Fitting a nanobody to an Actinomycetes RNA methyltransferase

The site on this RNA methyltransferase from Actinomycetes poses a mixed chemical problem. Flexible methionines and aromatic rings lie among charged side chains, spread over strands and loops. A binder has to cover the greasy parts while leaving the polar groups either a partner or access to water.

The target sequence, possibly one domain of the protein, is: MAFDEELADRVRELIGPEPGLAEKRMFGGLAMLLNGNMAVGVRGQGGLLVRVDPDESDDLLVEPGADLMEMRGRRLRGWLTVAPSACRSDADLGRWVGRGWRTRGASPRSRRRGEPSHRAGSRS

The starting nanobody is: EVQLVESGGGLVQPGRSLTLSCAASGFTIDAYIVGWYRQAPGKQRELVAAIEGGSTYYADSVKGRFTISRDNAKNSIYLQMNSLRPEDTALYYCAANDLPTWDDYWGQGTQVTVSS

Predicted structure:
């Protein structure tokens, strides 16, 4: 199936334009990446795929509609699927998108120690 | 380097079966979303079947007739195509999507022709 275009538009509105943001489509879904790292995906099966800090996965699994992504019987810490019902309200969607947004670029396995990172603009 | 090599295409009569194979190298299929697309002449490429985590997906036109599977020991995915119809005639592509970067990888395709 194709991903939910309305959900994708809602996610785009929450993220907004940002240098290094890219979208990729595949397998009926849409992934939103920051600097090449997937932060939030709109799944073709419905709902979201969200990158979170692996150490936060257990705490977030108590939330309604959250589950670990499973690959070949292994549950992947740091990758949560979020059911469509948990994305219905703007408040709930905003929380999930914000978690993925906060986590992108902050992967537990960052670049080598001492490697310079690109600076964001100073105004916020 | 990710490589995907399809095989198993051919000419087959309507109502018969065919199994497509896709051998992957440069990655372990467990860590990727993997699946099959097809493209008939003059048509857009369409998703046929995929494995995402523990879930499978099938296009409505192939549900009940096609089965996607994987064999981790051979690092391969398969498409079992039963009850083939002339409408299934297409170039079939194996595809994979890397979870951390969402990079897409494609095989070169294998032709399936269903004709009397």
């Amino acid at each position: 199936m194709a991903f939910d275009e309305e959900l994708a538009d809602r996610v785009r509105e929450l993220i907004g334009p940002e240098p290094g943001l890219a979208e990729k489509r595949m397998f009926g879904g849409l992934a939103m990446l920051l600097n090449g790292n997937m932060a939030v995906g709109v799944r073709g099966q419905g709902g979201l795929l969200v990158r979170v800090d692996p150490d936060e996965s257990d705490d977030l699994l108590v939330e309604p509609g959250a589950d670990l992504m499973e690959m070949r019987g292994r549950r992947l810490r740091g990758w949560l699927t979020v059911a469509p019902s948990a994305c219905r309200s703007d408040a709930d969607l905003g929380r999930w998108v914000g978690r993925g947004w906060r986590t992108r670029g902050a992967s537990p396995r960052s670049r080598r120690r001492g490697e310079p990172s690109h600076r964001a603009g100073s105004r916020s | 380097e990710v490589q995907l090599v399809e095989s198993g295409g051919g000419l087959v009569q309507p109502g018969r079966s065919l199994t497509l194979s896709c051998a992957a190298s440069g990655f372990t299929i467990d860590a990727y979303i993997v699946g099959w697309y097809r493209q008939a002449p003059g048509k857009q490429r369409e998703l046929v079947a995929a494995i995402e985590g523990g879930s499978t997906y099938y296009a409505d036109s192939v549900k009940g007739r096609f089965t996607i599977s994987r064999d981790n020991a051979k690092n391969s995915i398969y498409l079992q195509m039963n009850s083939l119809r002339p409408e299934d005639t297409a170039l079939y592509y194996c595809a994979a999507n890397d979870l951390p970067t969402w990079d897409d990888y494609w095989g070169q395709g294998t032709q399936v022709t269903v004709s009397s």

All structures and effects on binding here are a prediction model's estimates, not measurements. Residues are numbered sequentially along each chain, without an antibody scheme. Each mutant is made from the baseline, the best design so far, and is compared with it.

With G53K and W102Y in place, predicted binding falls. The binder gains a long, positive side chain in CDR2 and trades an indole for a smaller phenol in CDR3. Neither the start nor the mutant can be placed reliably on the target, so no contacts tell us which swap matters.

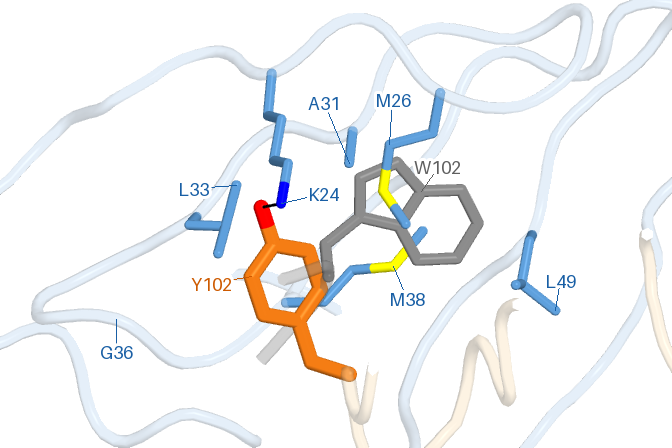
W102Y is shown with the old side chain gray, the new one orange and target residues blue, including Lys24, Met26 and Met38. Here and below, any dashes link polar atoms that lie close in one sampled model; the text counts only contacts that most of the models share.

Binding to the target under I33F and G53L is predicted to be roughly preserved. The swaps add hydrophobic bulk to CDR1 and CDR2, but the binder's position remains uncertain, and neither is kept.

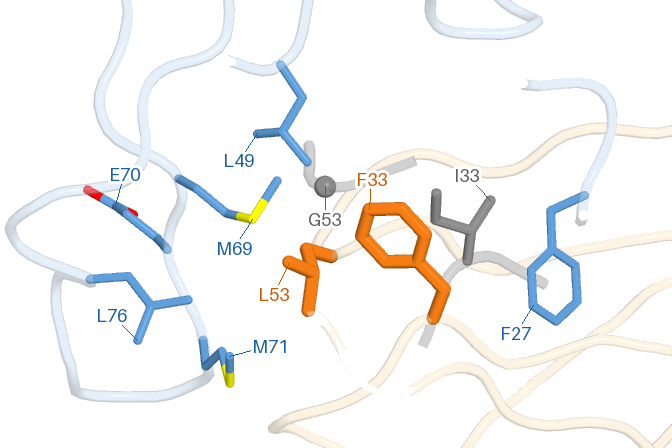
I33F and G53L appear with target residues including Phe27, Met69, Glu70 and Met71.

The model says G35D with Y57M weakens the interface. CDR1 acquires a carboxylate, and CDR2 exchanges a ring for a flexible thioether. Burying the new charge could be costly, though there is no dependable complex to check this against.

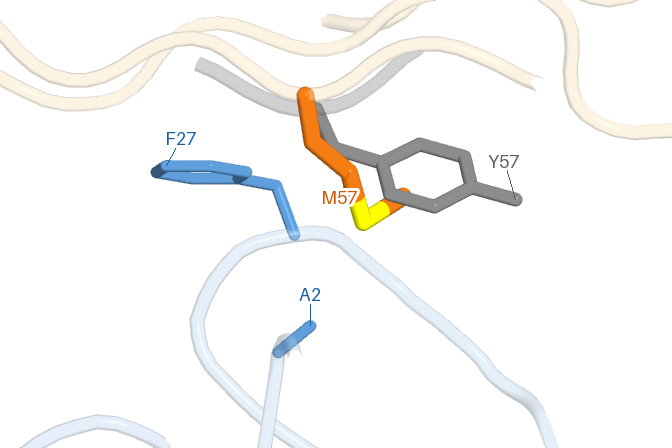
Y57M is shown in an overlay with target Ala2 and Phe27.

With N97F in place, computed binding drops. A small polar amide in CDR3 becomes a benzene ring. The binder still has no settled position, so crowding and lost hydrogen bonding are only possible causes.

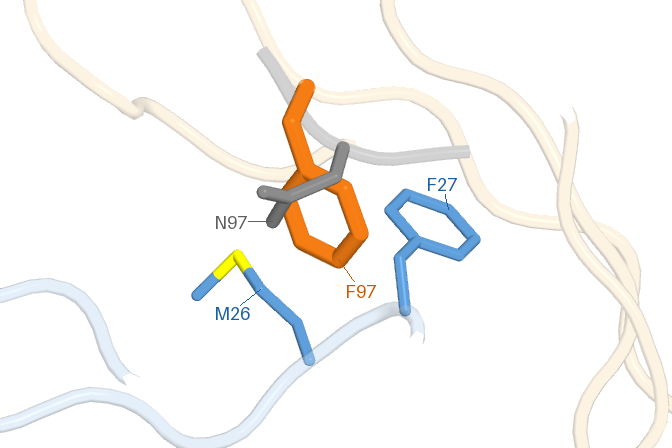
N97F is shown with target Met26 and Phe27.

Predicted binding under N97W is also impaired. Tryptophan can donate a hydrogen bond, unlike phenylalanine, but is larger still. The shared result suggests a size limit, without reliable contacts to confirm it.

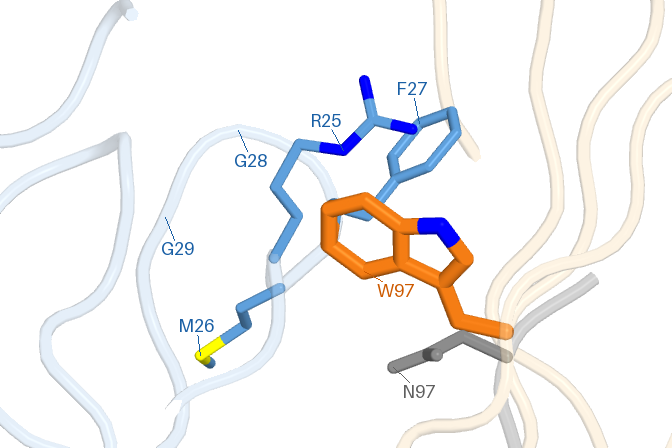
N97W appears beside the target stretch from Arg25 to Gly29.

The model finds that G35S with Y57L weakens the interface. Serine adds only a small, neutral side chain to CDR1, while leucine removes the CDR2 ring and its hydroxyl. Added charge cannot explain this loss, and with the complex unresolved, either swap could be responsible.

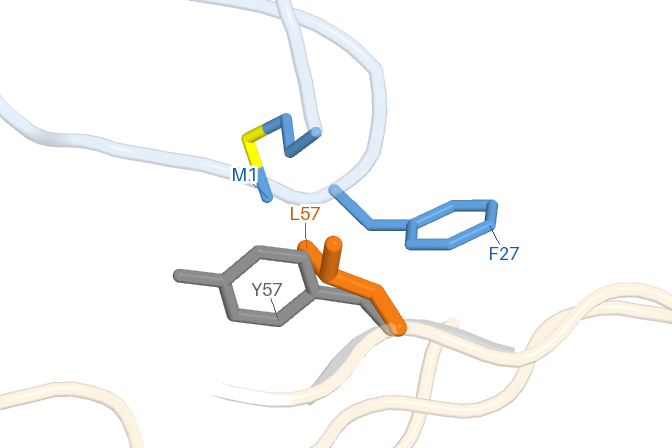
Y57L is shown in an overlay with target Met1 and Phe27.

With G35L alone, predicted binding falls. This mutant isolates the binder's position 35, although it yields no trustworthy contacts. Glycine fits spaces and backbone shapes that other residues cannot, and the nanobody may depend on that here.

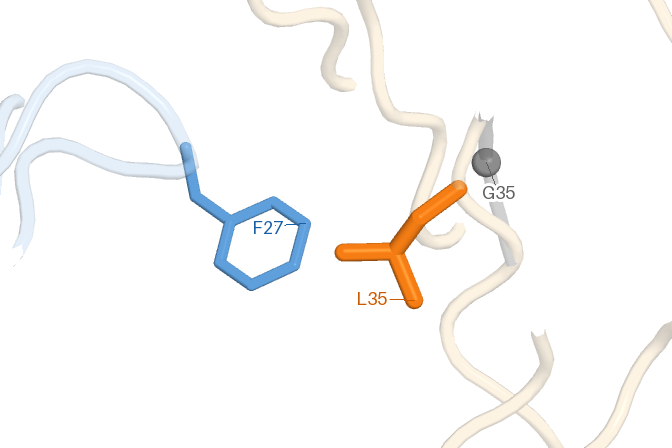
G35L is shown in an overlay with target Phe27.

Modelled binding under W102K is impaired. A broad aromatic face in CDR3 gives way to a thin, charged chain. Lost packing surface is a plausible reason, but the binder's placement is too uncertain to show it.

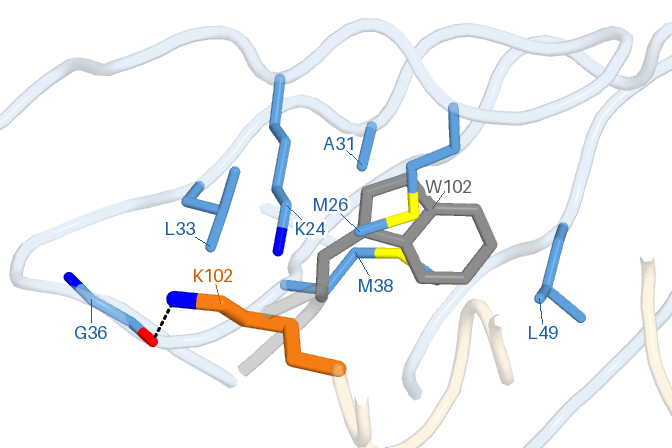
W102K appears among target residues including Lys24, Met26, Leu33 and Met38.

The model says D103T leaves the interface about as it was. Removing this negative charge from CDR3 brings neither a clear change nor a defined complex, so the binder keeps Asp103.

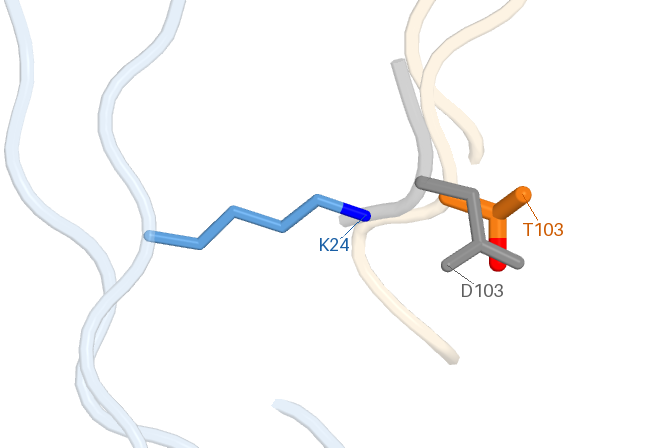
D103T is shown with target Lys24.

With I33V in place, predicted binding stays about level. The CDR1 side chain loses one carbon but remains branched and hydrophobic. Its contacts are still unknown, and the swap is not carried forward.

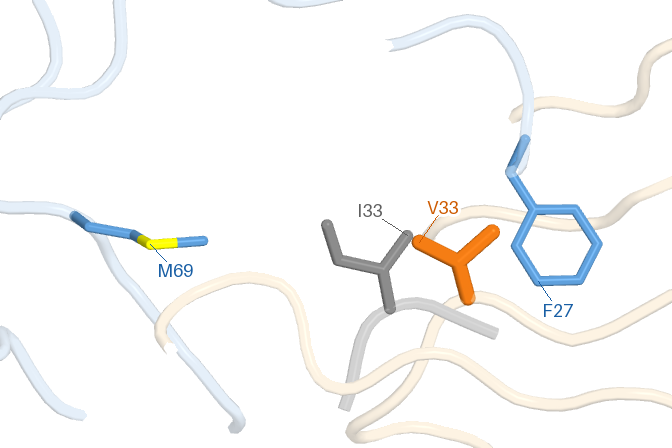
I33V is shown with target Phe27 and Met69.

Binding under G35I is expected to be impaired. Isoleucine branches right beside the backbone, restricting a CDR1 position that glycine leaves free. No reliable contacts explain the loss, but like the leucine result it suggests little room for a side chain.

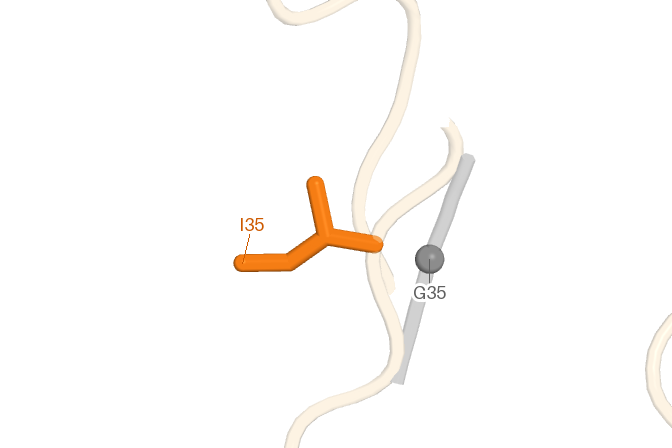
G35I is shown in an overlay, with no target residue near enough to draw.

According to the model, G35Y with N97W weakens the interface. Large rings enter both CDR1 and CDR3, and the complex remains undefined. N97W is already unfavorable alone, so we learn only that the tyrosine does not rescue it.

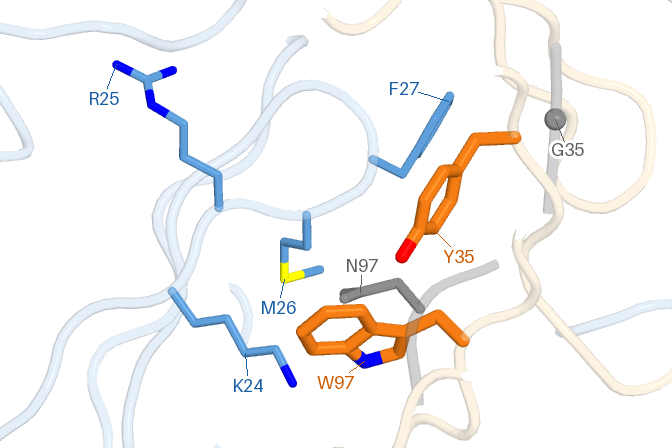
G35Y and N97W appear with target Lys24, Arg25, Met26 and Phe27.

With N97Y in place, predicted binding falls, again without a settled complex. All three aromatics tried at this CDR3 position lose to asparagine, whether or not they carry a polar group, which points toward bulk or shape. The starting design is still the baseline.

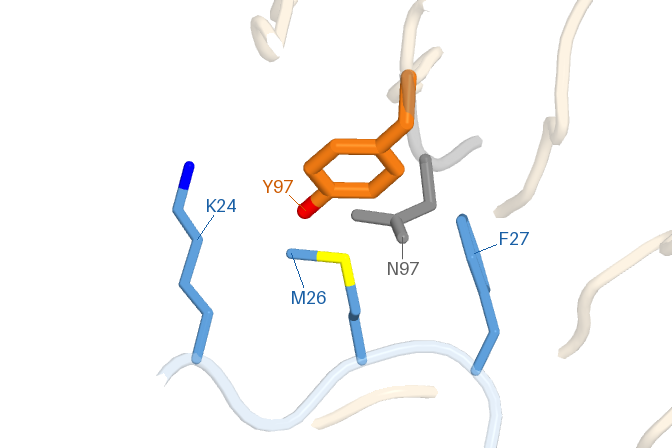
N97Y is shown with target Lys24, Met26 and Phe27.

Predicted binding under G53S is greatly improved. Where the glycine version had no reliable placement, the binder now has a defined one, with Ser53 in CDR2 hydrogen bonding to the backbone of target Glu70. A short hydroxyl side chain suits an exposed loop backbone, and replacing glycine may also steady CDR2. The earlier lysine and leucine are larger and lack that hydroxyl, though each came with a second swap. This mutant becomes the baseline.

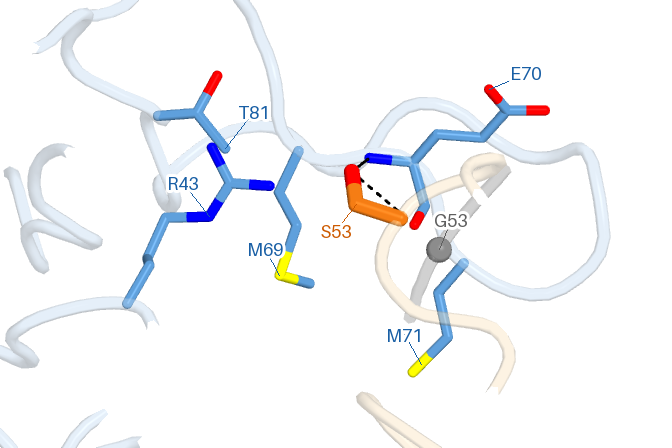
G53S appears with target residues including Met69, Glu70 and Met71.

The model says E52N severely weakens the interface. In the baseline, Glu52 of CDR2 forms a salt bridge with target Arg43 and a hydrogen bond to target Gln45. Asparagine is neutral and shorter, and with it the binder no longer settles in a clear position. The glutamate's charge, reach or both probably anchor this loop, and it stays.

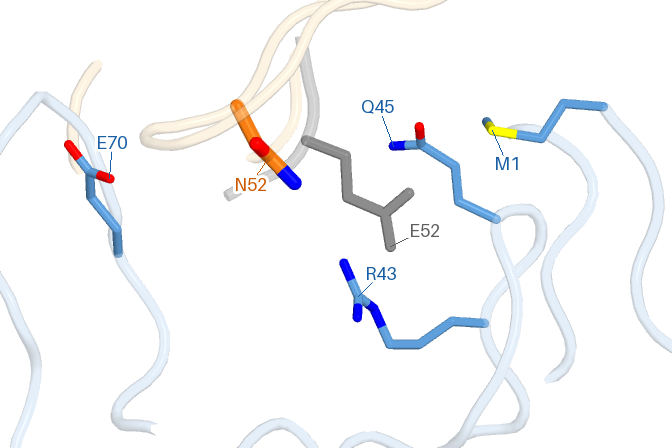
E52N is shown in an overlay with target Met1, Arg43, Gln45 and Glu70.

With V34Q in place, predicted binding rises. This CDR1 residue only grazes target Phe27, whether as valine or as the longer, polar glutamine. Elsewhere, binder Ser53 gains packing against target Glu70, while binder Asp30 stops packing against target Arg72. The residue's own contacts do not explain the gain, which may come from a small shift of the loops. V34Q joins G53S in the baseline.

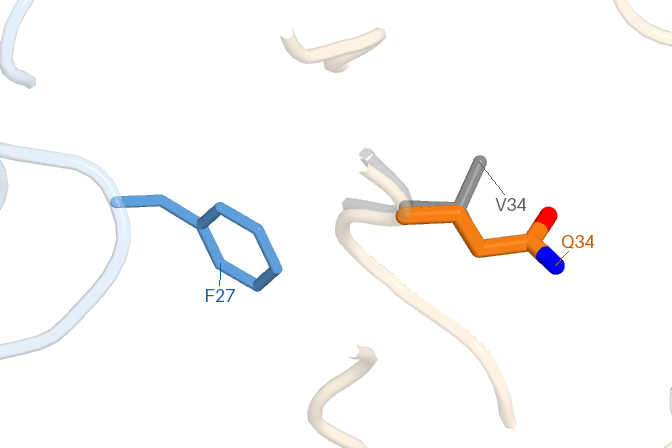
V34Q is shown with target Phe27.

Binding under I33G and P100A is predicted to be greatly improved. In CDR1, Ile33 rests against target Phe27, whereas glycine hardly reaches it. In CDR3, Ala100 keeps both of proline's contacts, a backbone-to-backbone hydrogen bond with target Met38 and packing against target Trp79.

The new contacts lie elsewhere. The backbone of binder Ile29 hydrogen bonds to target Arg72, and binder Asp30 and Ala31 settle against target Leu76 and Met71, respectively. In exchange, binder Tyr32 and Ser53 lose their packing with target Met69 and Glu70, and binder Asn75 loses a hydrogen bond to target Arg72. Removing a branched side chain and a rigid ring may let the loops reseat, but neither swap can be credited alone. Both are kept.

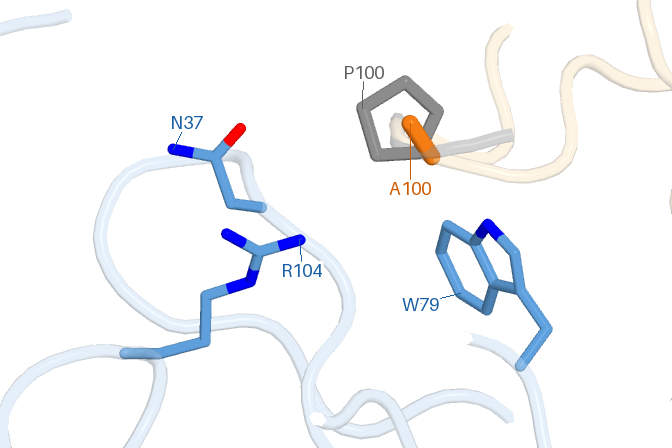
P100A is shown with target Asn37, Trp79 and Arg104.

The best design overall carries I33G, V34Q, G53S and P100A, and is predicted to bind far better than the start. Its sequence is: EVQLVESGGGLVQPGRSLTLSCAASGFTIDAYGQGWYRQAPGKQRELVAAIESGSTYYADSVKGRFTISRDNAKNSIYLQMNSLRPEDTALYYCAANDLATWDDYWGQGTQVTVSS

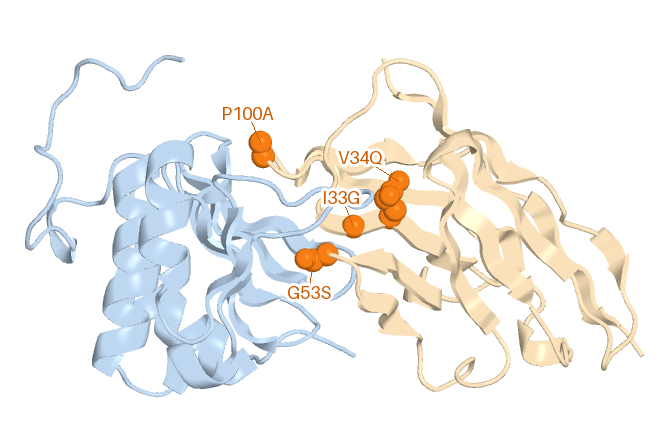
The final complex shows the target in pale blue and the binder in pale orange, with side chains changed from the start as orange spheres.

The predictions favor a binder that surrounds the target's Met26 and Phe27 with largely hydrophobic surface. Binder Tyr32, Tyr37, Leu47, Ala50, Ala95 and Asn97 gather around the phenylalanine, so the framework contributes alongside the loops. Binder Trp102 spreads across target Met26, Met38 and their neighbors, and both mutants that replace it fare worse. Binder Leu99 and Ala100 cover target Trp79, while Gln34 ends up against target Met71.

Around that patch, the predictions favor matched polar partners. The best supported are a glutamate at binder position 52 for target Arg43 and a small hydroxyl at position 53 for the backbone of target Glu70. Binder Asp30 and Asp103 add salt bridges to target Arg72 and Lys24, although replacing Asp103 makes little difference in the starting design.

Finally, the predictions favor staying small at several binder positions: Gly33 and Ala100 as a pair, glycine at 35 and asparagine at 97. They argue against exchanging Glu52 for a shorter, neutral residue. Less firmly, since those mutants lack a defined complex, they also argue against bulk at 35, aromatic rings at 97 and lysine at 102.